# Replacements in a minibinder against a bacterial nucleotidyltransferase

The target was a bacterial nucleotidyltransferase, or possibly one domain of it.

Target sequence: MQPDQRDAALLWDMVKYSRLIGQITQDVAYAHYLKDRKLQLAVERAVEVVGEAARHVSPAFKEAHPEIPWRGIIAQRNVLAHEYGEINQDRLWMVVTERIPKLLEFLDRLELPPKPTDAET

Starting binder: SKERVKELKRIAKILKRRLKKLKKIMTPETPEDIKLLVKALENLIKEIEQKLEEVEEIGPSEETEDIIEYLAGLAEAIGPHLTRTYIKVVKAN

Predicted structure:
Amino acid sequence: MQPDQRDAALLWDMVKYSRLIGQITQDVAYAHYLKDRKLQLAVERAVEVVGEAARHVSPAFKEAHPEIPWRGIIAQRNVLAHEYGEINQDRLWMVVTERIPKLLEFLDRLELPPKPTDAET
Amino acid sequence: SKERVKELKRIAKILKRRLKKLKKIMTPETPEDIKLLVKALENLIKEIEQKLEEVEEIGPSEETEDIIEYLAGLAEAIGPHLTRTYIKVVKAN
């Protein structure tokens, strides 16, 4: 199923921020992540954006693409939102370093319209 | 659902056994960053078990379904981390 323009924009946000997480955590040792507050904040924000975008994707598109773990993505964001004062960085690290690459595999298989702007994302 | 909780409990038991095997090959010489990772994995497995008990006590709701989905994702993430950490310990030994 081809996404409409609103869903396509949301899916590109998911791609963009999932790629950002992958880039900033690539080859980062767990002990380094735990000491790097800037990195933690970047991961926290990117996960929130991915989850929020996933939440707004139309039900029709989600139903057509059950291979994407929509509920799990959204649940992660919901848990993060409830923990914003004391986010469990162990849990966040374990989840994002494993699940984001798999999410990107699913997203990369989608036939998306050209993204609106490369320079501004 | 009750079936998903039962499956997650089964998965948590498997993860616990894998953690035990990993801890058996560790030594005092195991690098500190690996020890830190193993401690985190242990705490997260315990968290899964504890949260699953809480979900059963609360019963079905939108909130408990969200928690189940999150725990499923966490369990899926722990497995590969256990594997990679095991390999790191073997290489360090």
């Amino acid at each position: 199923m081809q996404p409409d323009q609103r869903d396509a924009a949301l899916l590109w946000d998911m791609v963009k921020y999932s790629r950002l997480i992958g880039q900033i955590t690539q080859d980062v040792a767990y002990a380094h992540y735990l000491k790097d507050r800037k990195l933690q904040l970047a991961v926290e924000r990117a996960v929130e954006v991915v989850g929020e975008a996933a939440r707004h994707v139309s039900p029709a598109f989600k139903e057509a693409h059950p291979e994407i773990p929509w509920r799990g993505i959204i649940a992660q964001r919901n848990v993060l939102a409830h923990e914003y004062g004391e986010i469990n960085q162990d849990r966040l690290w374990m989840v994002v370093t494993e699940r984001i690459p798999k999410l990107l595999e699913f997203l990369d298989r989608l036939e998306l319209p050209p993204k609106p702007t490369d320079a501004e994302t | 659902s009750k079936e998903r909780v039962k499956e997650l409990k089964r998965i948590a038991k498997i993860l616990k056994r894998r953690l035990k095997k990993l801890k058996k090959i560790m030594t005092p010489e195991t690098p500190e960053d690996i020890k830190l990772l193993v401690k985190a994995l242990e705490n997260l497995i315990k968290e899964i078990e504890q949260k699953l008990e809480e979900v059963e006590e609360i019963g079905p709701s939108e909130e408990t379904e969200d928690i189940i989905e999150y725990l499923a994702g966490l369990a899926e993430a722990i497995g590969p981390h256990l594997t990679r950490t095991y390999i790191k310990v073997v290489k360090a030994n």

All structures and binding outcomes here were predicted by computation rather than measured.

## Tyr70 to Phe

Tyr70, in the binder's third helix, lay against the target's Gln76, Val79 and Arg91 and hydrogen-bonded to that arginine. With Phe there, predicted binding stayed about where it was, so the starting design remained the reference, the best design so far. The ring kept its neighbors and reached the target's Leu80, perhaps offsetting the lost hydrogen bond.

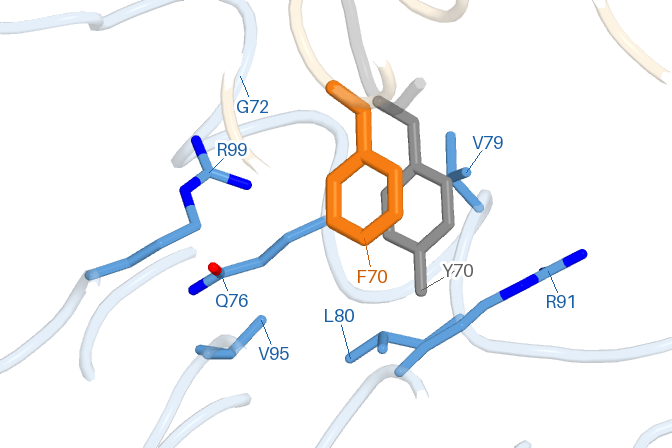
Binder Tyr70 (old side chain, gray) to Phe (new, orange), with target residues including Gln76, Val79 and Arg91 in blue. Throughout, dashed lines are the polar contacts of just the one model drawn; some don't hold up in repeat predictions, and the text doesn't count them.

## Leu37 to Arg and Glu69 to Arg

Leu37, in the binder's second helix, touched the target's Tyr30, while Glu69, in the third, touched its Arg71. With both replaced by Arg, the binder was expected to bind far worse. No reliable complex emerged. Burying a charge or facing one arginine with another could each have been responsible.

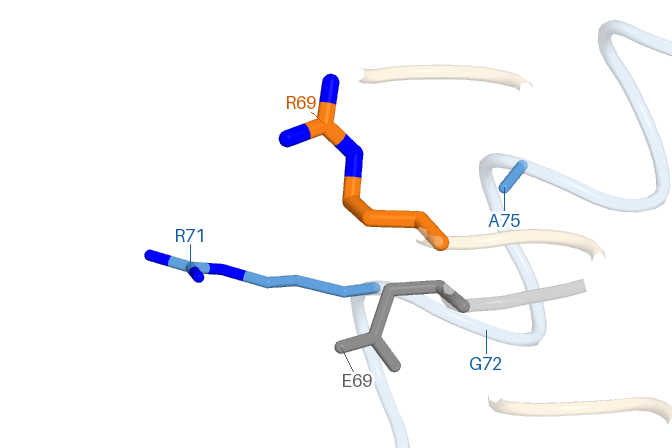
Binder Glu69 to Arg, near target Arg71, Gly72 and Ala75.

## Leu44 to Met and Leu74 to Trp

Second-helix Leu44 met the target's Asp90, Arg91 and Met94, and third-helix Leu74 also met Arg91. The variant carrying Met44 and Trp74 had far weaker predicted binding than the reference. Both still touched Arg91, although Met44 left Asp90. The bulky indole may have crowded this region, but the contacts did little to explain the drop.

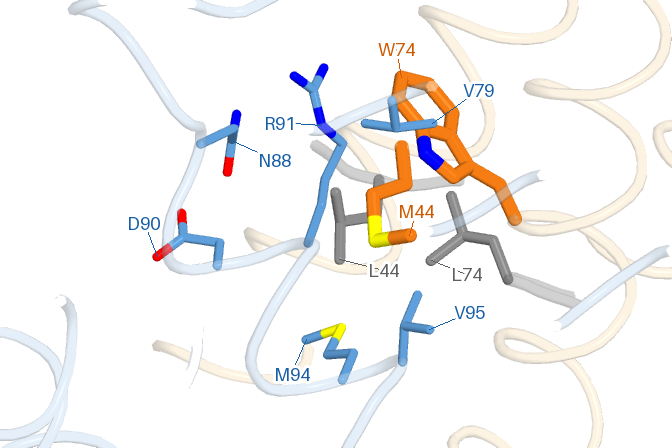
Binder Leu44 to Met and Leu74 to Trp, around target Asp90, Arg91 and Met94.

## Ala40 to Glu

The binder's Ala40 sat in the second helix against the target's Tyr30 and Asp90. Calculations indicated that Glu here strongly disfavored complex formation, leaving no dependable model. A longer, acidic side chain probably suited neither the tight space nor the neighboring aspartate.

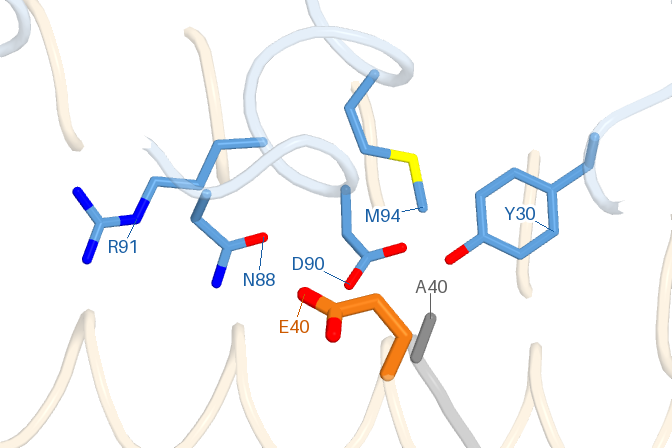
Binder Ala40 to Glu, near target Tyr30 and Asp90.

## Gly73 to Glu, Leu74 to Gln and Pro80 to Lys

Along the binder's third helix, Gly73 grazed the target's Arg99, Leu74 touched Arg91 and Pro80 touched Glu98. When they became Glu, Gln and Lys, respectively, predicted binding got much worse. Neither new charge formed a salt bridge, and Lys80 made no lasting contact. Gln74 stayed by Arg91, but the binder's Tyr70 lost its hold on that residue, suggesting disturbed packing.

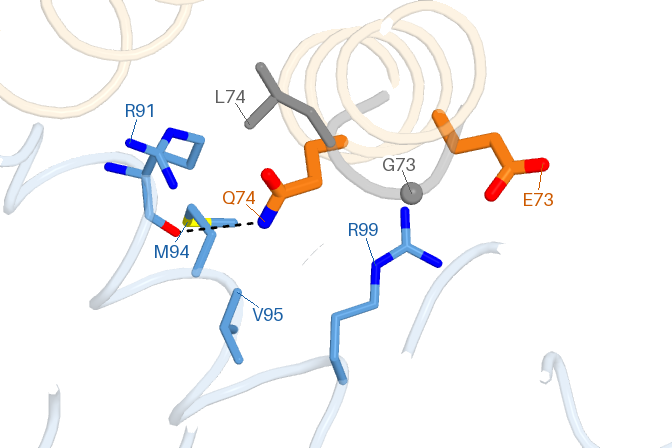
Binder Leu74 to Gln and Gly73 to Glu, near target Arg91 and Arg99.

## Leu36 to Trp and Asp66 to Phe

The binder's Leu36, in the second helix, rested against the target's Tyr30, and Asp66, in the third, formed a salt bridge with its Arg71. With Trp36 and Phe66, the binder ended up with far poorer modelled binding and could not be placed reliably. Phe cannot form that salt bridge, and Trp may have been too large.

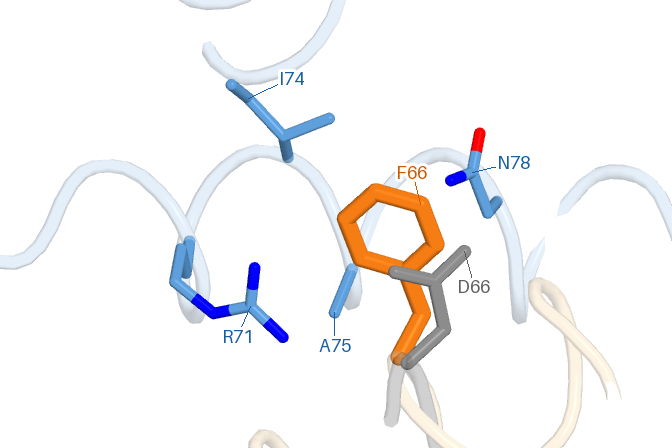
Binder Asp66 to Phe, near target Arg71 and Ala75.

## Ala40 to Tyr, Leu41 to Phe and Leu44 to Met

These second-helix binder residues covered the target's Tyr30, Asp90, Arg91 and Met94, with Leu41 against the methionine. The variant with Tyr40, Phe41 and Met44 was predicted to bind far more weakly than the reference. Its position on the target was uncertain, plausibly because the added rings overfilled a close-fitting surface.

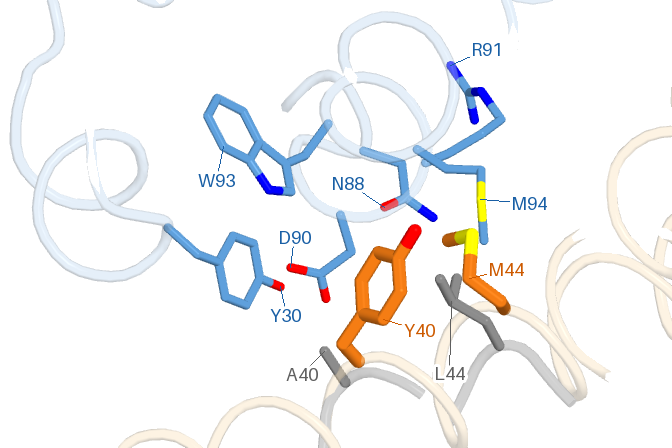
Binder Ala40 to Tyr and Leu44 to Met, near target Tyr30, Asp90 and Met94.

## His81 to Gln

His81, late in the binder's third helix, touched the target's Met94 and hydrogen-bonded to its backbone and to Thr97. Calculations indicated that Gln favored complex formation, and this variant became the reference. Gln81 gave up the backbone bond, kept the Met94 and Thr97 contacts and reached Glu98. The flexible amide may have fitted better than the ring. Farther away, the binder's Asp33 gained hydrogen bonds to the backbone of target Tyr30 and Ala31.

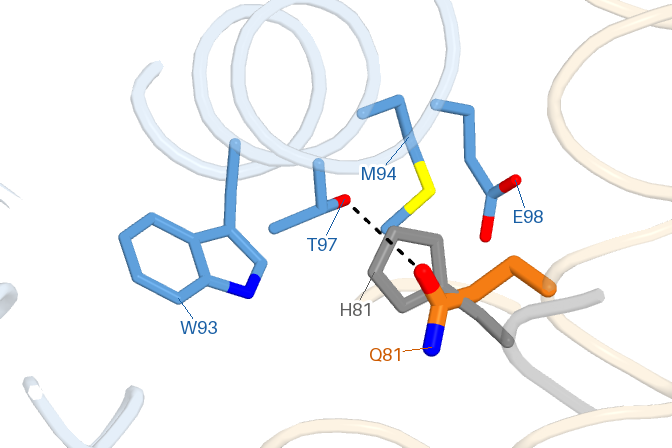
Binder His81 to Gln, beside target Met94, Thr97 and Glu98.

## Tyr70 to Phe, with Gln81 present

In this reference, the binder's Tyr70 touched the target's Val79 and hydrogen-bonded to Arg91. With Phe substituted, predicted binding got worse. The ring added the target's Ala75 and Gln76 but lost its hydrogen bond, while the binder's Gln81 lost Thr97 and Glu98. The earlier neutral result suggests that this replacement's effect depended on its surroundings.

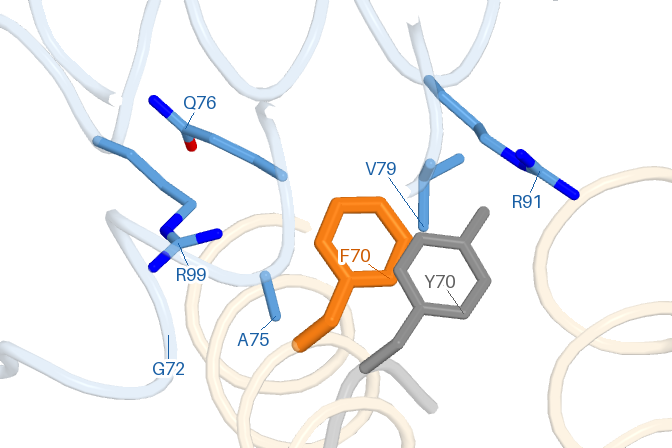
Binder Tyr70 to Phe, among target Ala75, Gln76, Val79 and Arg91.

## Leu44 to Thr, Tyr70 to Phe and Pro80 to Gly

The binder's Leu44 and Tyr70 both touched the target's Arg91, Leu44 also met Asp90 and Met94, and Pro80 only brushed Glu98. With Thr44, Phe70 and Gly80, the binder was expected to bind better and became the reference.

Thr44 retained only Arg91, Phe70 sat as in the previous variant, and Gly80 remained marginal. The binder's Glu47 regained packing against Arg91, and its Glu62 formed a salt bridge with target Arg71. Since Phe70 alone had hurt, the gain presumably required one or both accompanying replacements, perhaps through a smaller residue 44 or removal of a helix-straining proline.

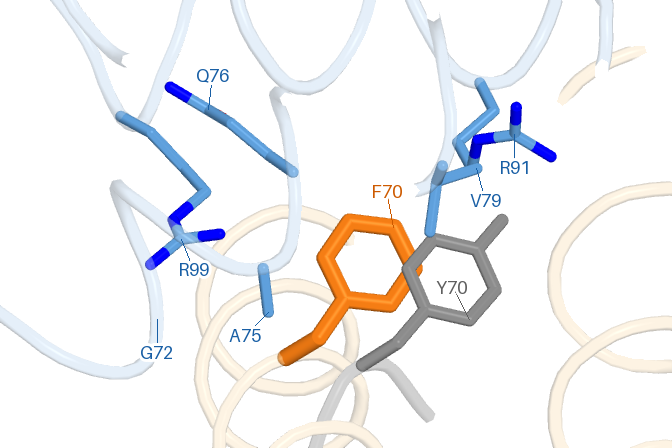
Binder Tyr70 to Phe, near target Ala75, Gln76, Val79 and Arg91.

## Leu74 to Ile and Arg84 to Lys

The binder's Leu74 touched the target's Arg91. Farther along the same helix, Arg84 formed a salt bridge with Glu98 and a hydrogen bond to the Thr97 backbone. The variant with Ile74 and Lys84 showed stronger predicted binding and was carried forward as the reference. Both preserved those interactions, and Lys84 also lay against Glu98. Keeping the chemistry while adjusting shape may have improved the fit, though neither replacement was tested alone.

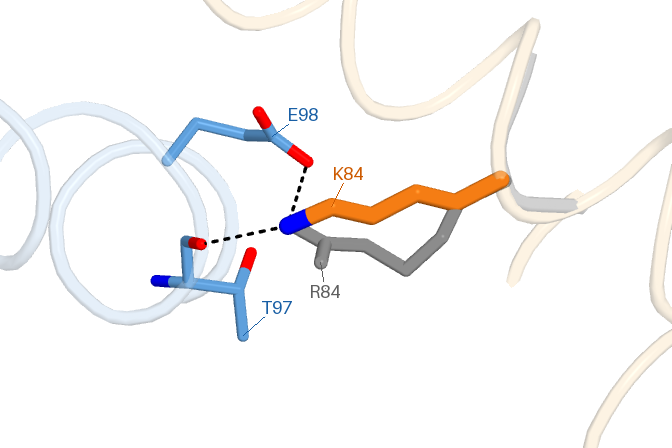
Binder Arg84 to Lys, beside target Thr97 and Glu98.

## Asp33 to Phe, Leu36 to Trp and Gly73 to Trp

In the binder's second helix, Asp33 hydrogen-bonded to the backbone of target Tyr30 and Ala31, and Leu36 touched both residues and Leu34. Gly73 scarcely reached the target's Arg99. Calculations indicated that Phe33, Trp36 and Trp73 together strongly disfavored the complex.

Trp73 made broad contacts, including target Gly72, Gln76, Val95 and Arg99. However, Phe33 disengaged, Trp36 left Tyr30, and salt bridges to the target's Arg71 and Lys102 disappeared. The new packing apparently could not repay those losses.

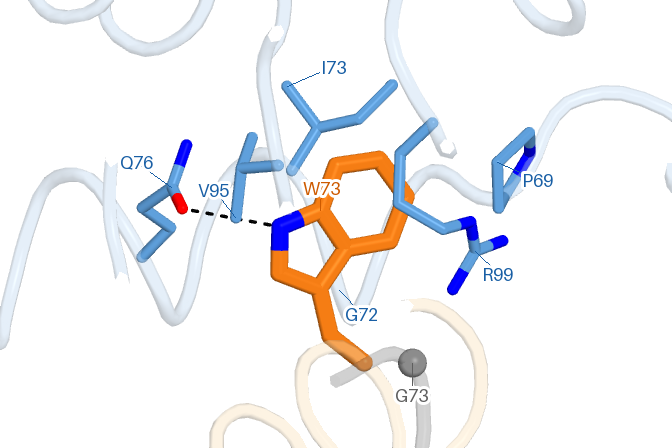
Binder Gly73 to Trp, among target Gly72, Gln76, Val95 and Arg99.

## Glu65 to Tyr and Lys84 to Thr

On the binder's third helix, Glu65 had only glancing contact with the target's Arg71, whereas Lys84 held Thr97 and Glu98. With Tyr65 and Thr84, predicted binding fell sharply and no trustworthy arrangement emerged. Short, uncharged Thr could not maintain the salt bridge to Glu98, a likely contributor.

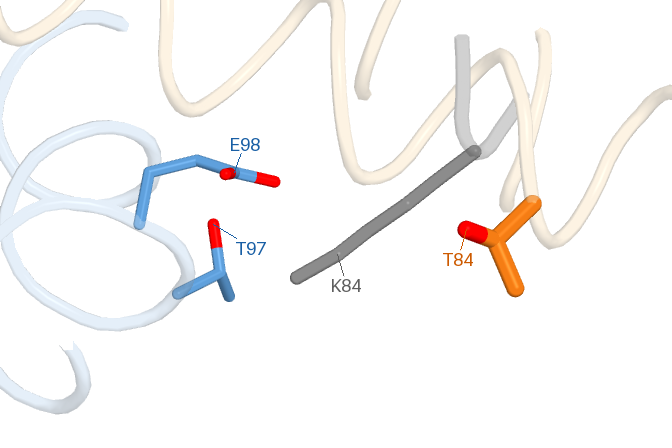
Binder Lys84 to Thr, overlaid on the earlier design's pose beside target Thr97 and Glu98.

## Glu47 to Asp, Phe70 to Leu and Glu76 to His

The binder's second-helix Glu47 formed a salt bridge with target Arg91 and a hydrogen bond with Asn88. Phe70 also touched Arg91, and third-helix Glu76 paired with target Lys102. With Asp47, Leu70 and His76, the binder was expected to bind worse. Asp47 kept the bridge but lost Asn88, Leu70 fell short of Arg91, and His76 offered Lys102 only a hydrogen bond. Shorter reach and lost charge probably added up.

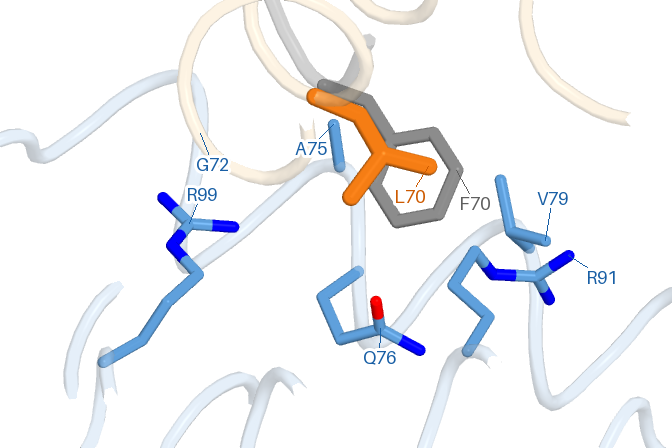
Binder Phe70 to Leu, near target Ala75, Gln76, Val79 and Arg91.

## Gly73 to Lys

The binder's Gly73 lay just within reach of the target's Arg99. The Lys variant had far weaker predicted binding than the reference, with no credible docking. Charge repulsion was possible, but variants containing Glu or Trp here also fared badly, so limited room may be the common explanation.

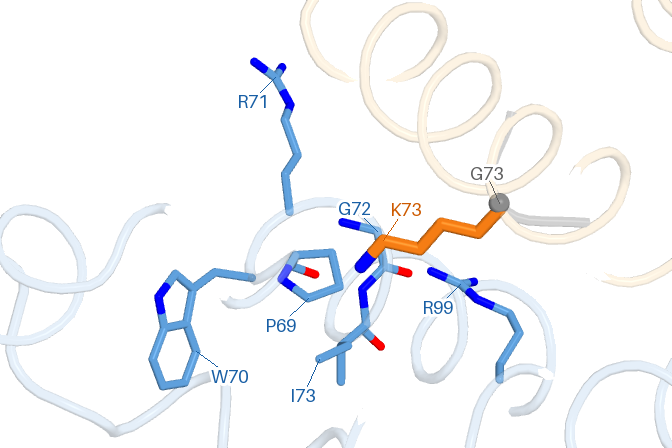
Binder Gly73 to Lys, overlaid on the earlier design's pose near target Gly72 and Arg99.

## Glu47 to Lys

The binder's Glu47 engaged the target's Arg91 and Asn88 but also lay near the like-charged Glu83. Calculations indicated that Lys strongly disfavored complex formation. It formed a salt bridge with Glu83 but abandoned Arg91 and Asn88, and the binder's Ile74 also lost Arg91. Pairing with the arginine seemingly mattered more than relieving the repulsion.

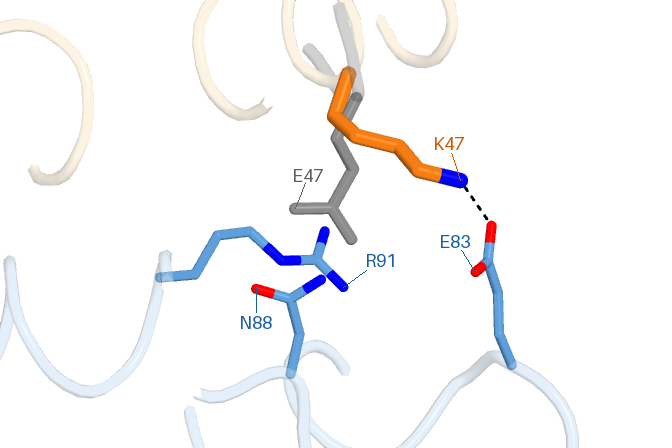
Binder Glu47 to Lys, among target Glu83, Asn88 and Arg91.

## Gln81 to Val

The binder's Gln81 touched the target's Met94 and Glu98 and hydrogen-bonded to Thr97 and Glu98. With Val there, predicted binding got worse. Val kept the packing but neither hydrogen bond, and the binder's Lys84 lost its bond to Thr97. This site apparently benefited from a polar tip.

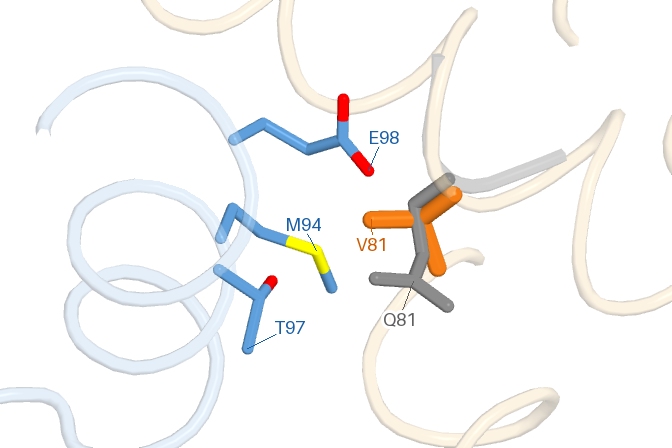
Binder Gln81 to Val, beside target Met94, Thr97 and Glu98.

## Leu37 to Trp, Glu69 to Asp and Phe70 to Arg

The binder's Leu37 touched target Tyr30, Glu69 touched Arg71, and Phe70 spanned Ala75, Gln76, Val79 and Arg91. With Trp37, Asp69 and Arg70, the binder ended up with much poorer modelled binding. Trp37 added the target's Trp93 and Met94, and Asp69 gained a salt bridge to Arg71. Yet the binder's Arg70 and Thr44 both left Arg91, suggesting that a positive charge was unwelcome near it.

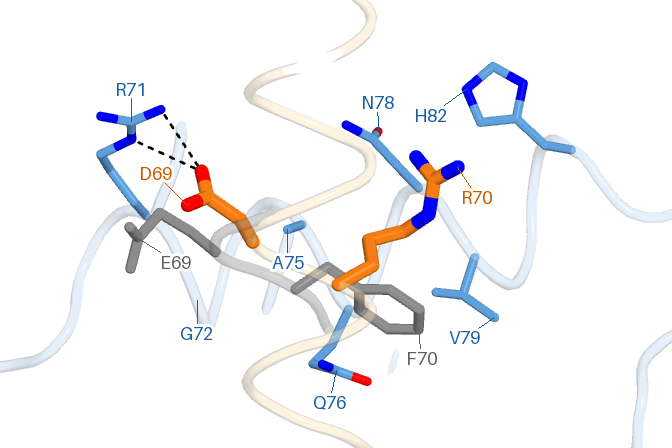
Binder Phe70 to Arg and Glu69 to Asp, near target Arg71, Ala75 and Val79.

## Leu36 to Arg, Ile74 to Leu and Lys84 to Arg

The binder's Leu36 lay against target Tyr30, Ala31 and Leu34, Ile74 against Arg91, and Lys84 against Glu98, with a bond to Thr97. The variant with Arg36, Leu74 and Arg84 had far weaker predicted binding than the reference. Arg36 kept only Tyr30, Leu74 still touched Arg91, and Arg84 held Glu98 but missed Thr97. Two replacements undid an earlier gain, and putting a charge on a hydrophobic patch probably deepened the loss.

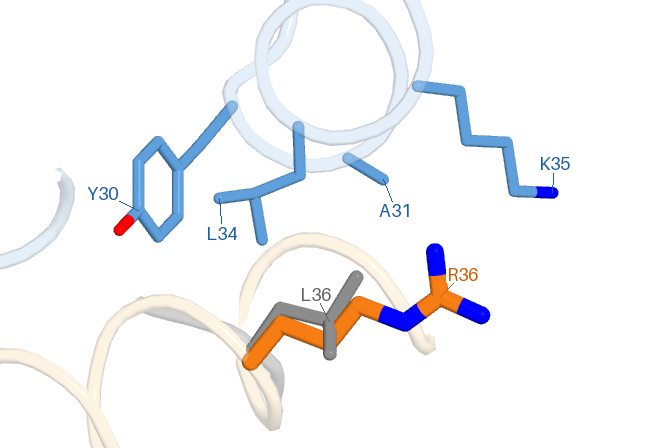
Binder Leu36 to Arg, near target Tyr30, Ala31 and Leu34.

## The final design and the target's preferences

The best design carried Thr44, Phe70, Ile74, Gly80, Gln81 and Lys84. It had a confidently modelled interface and was predicted to bind far better than the starting binder.

Final binder: SKERVKELKRIAKILKRRLKKLKKIMTPETPEDIKLLVKALENTIKEIEQKLEEVEEIGPSEETEDIIEFLAGIAEAIGGQLTKTYIKVVKAN

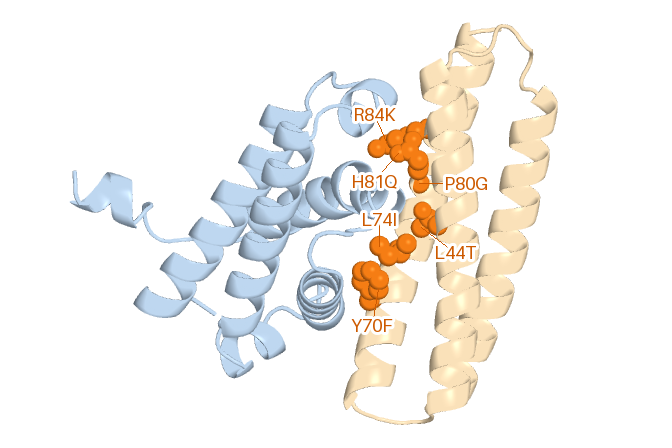
The final complex, with the target pale blue, the binder pale orange and side chains that differ from the start as orange spheres.

The predictions favor a binder that surrounds the target's Arg91 with an acid at position 47 and compact, uncharged residues at 44 and 74. An aromatic ring at 70 covers both that arginine and Val79, although Phe was favored only alongside Thr44 and Gly80. The target's Tyr30, Leu34 and Met94 appear to suit modest hydrophobic side chains at binder positions 36, 37, 40 and 41, with Asp33 bonding to the nearby backbone.

The predictions also favor Gln81 and a positive residue at 84 facing target Thr97 and Glu98. The best design kept acids at 62 and 66 for target Arg71, and at 76 for Lys102. The changes to avoid, on these calculations, are enlarging Ala40 or Gly73, reversing the charge at 47, and adding bulky rings or charges to the hydrophobic contacts, though the last lesson rests largely on combined replacements.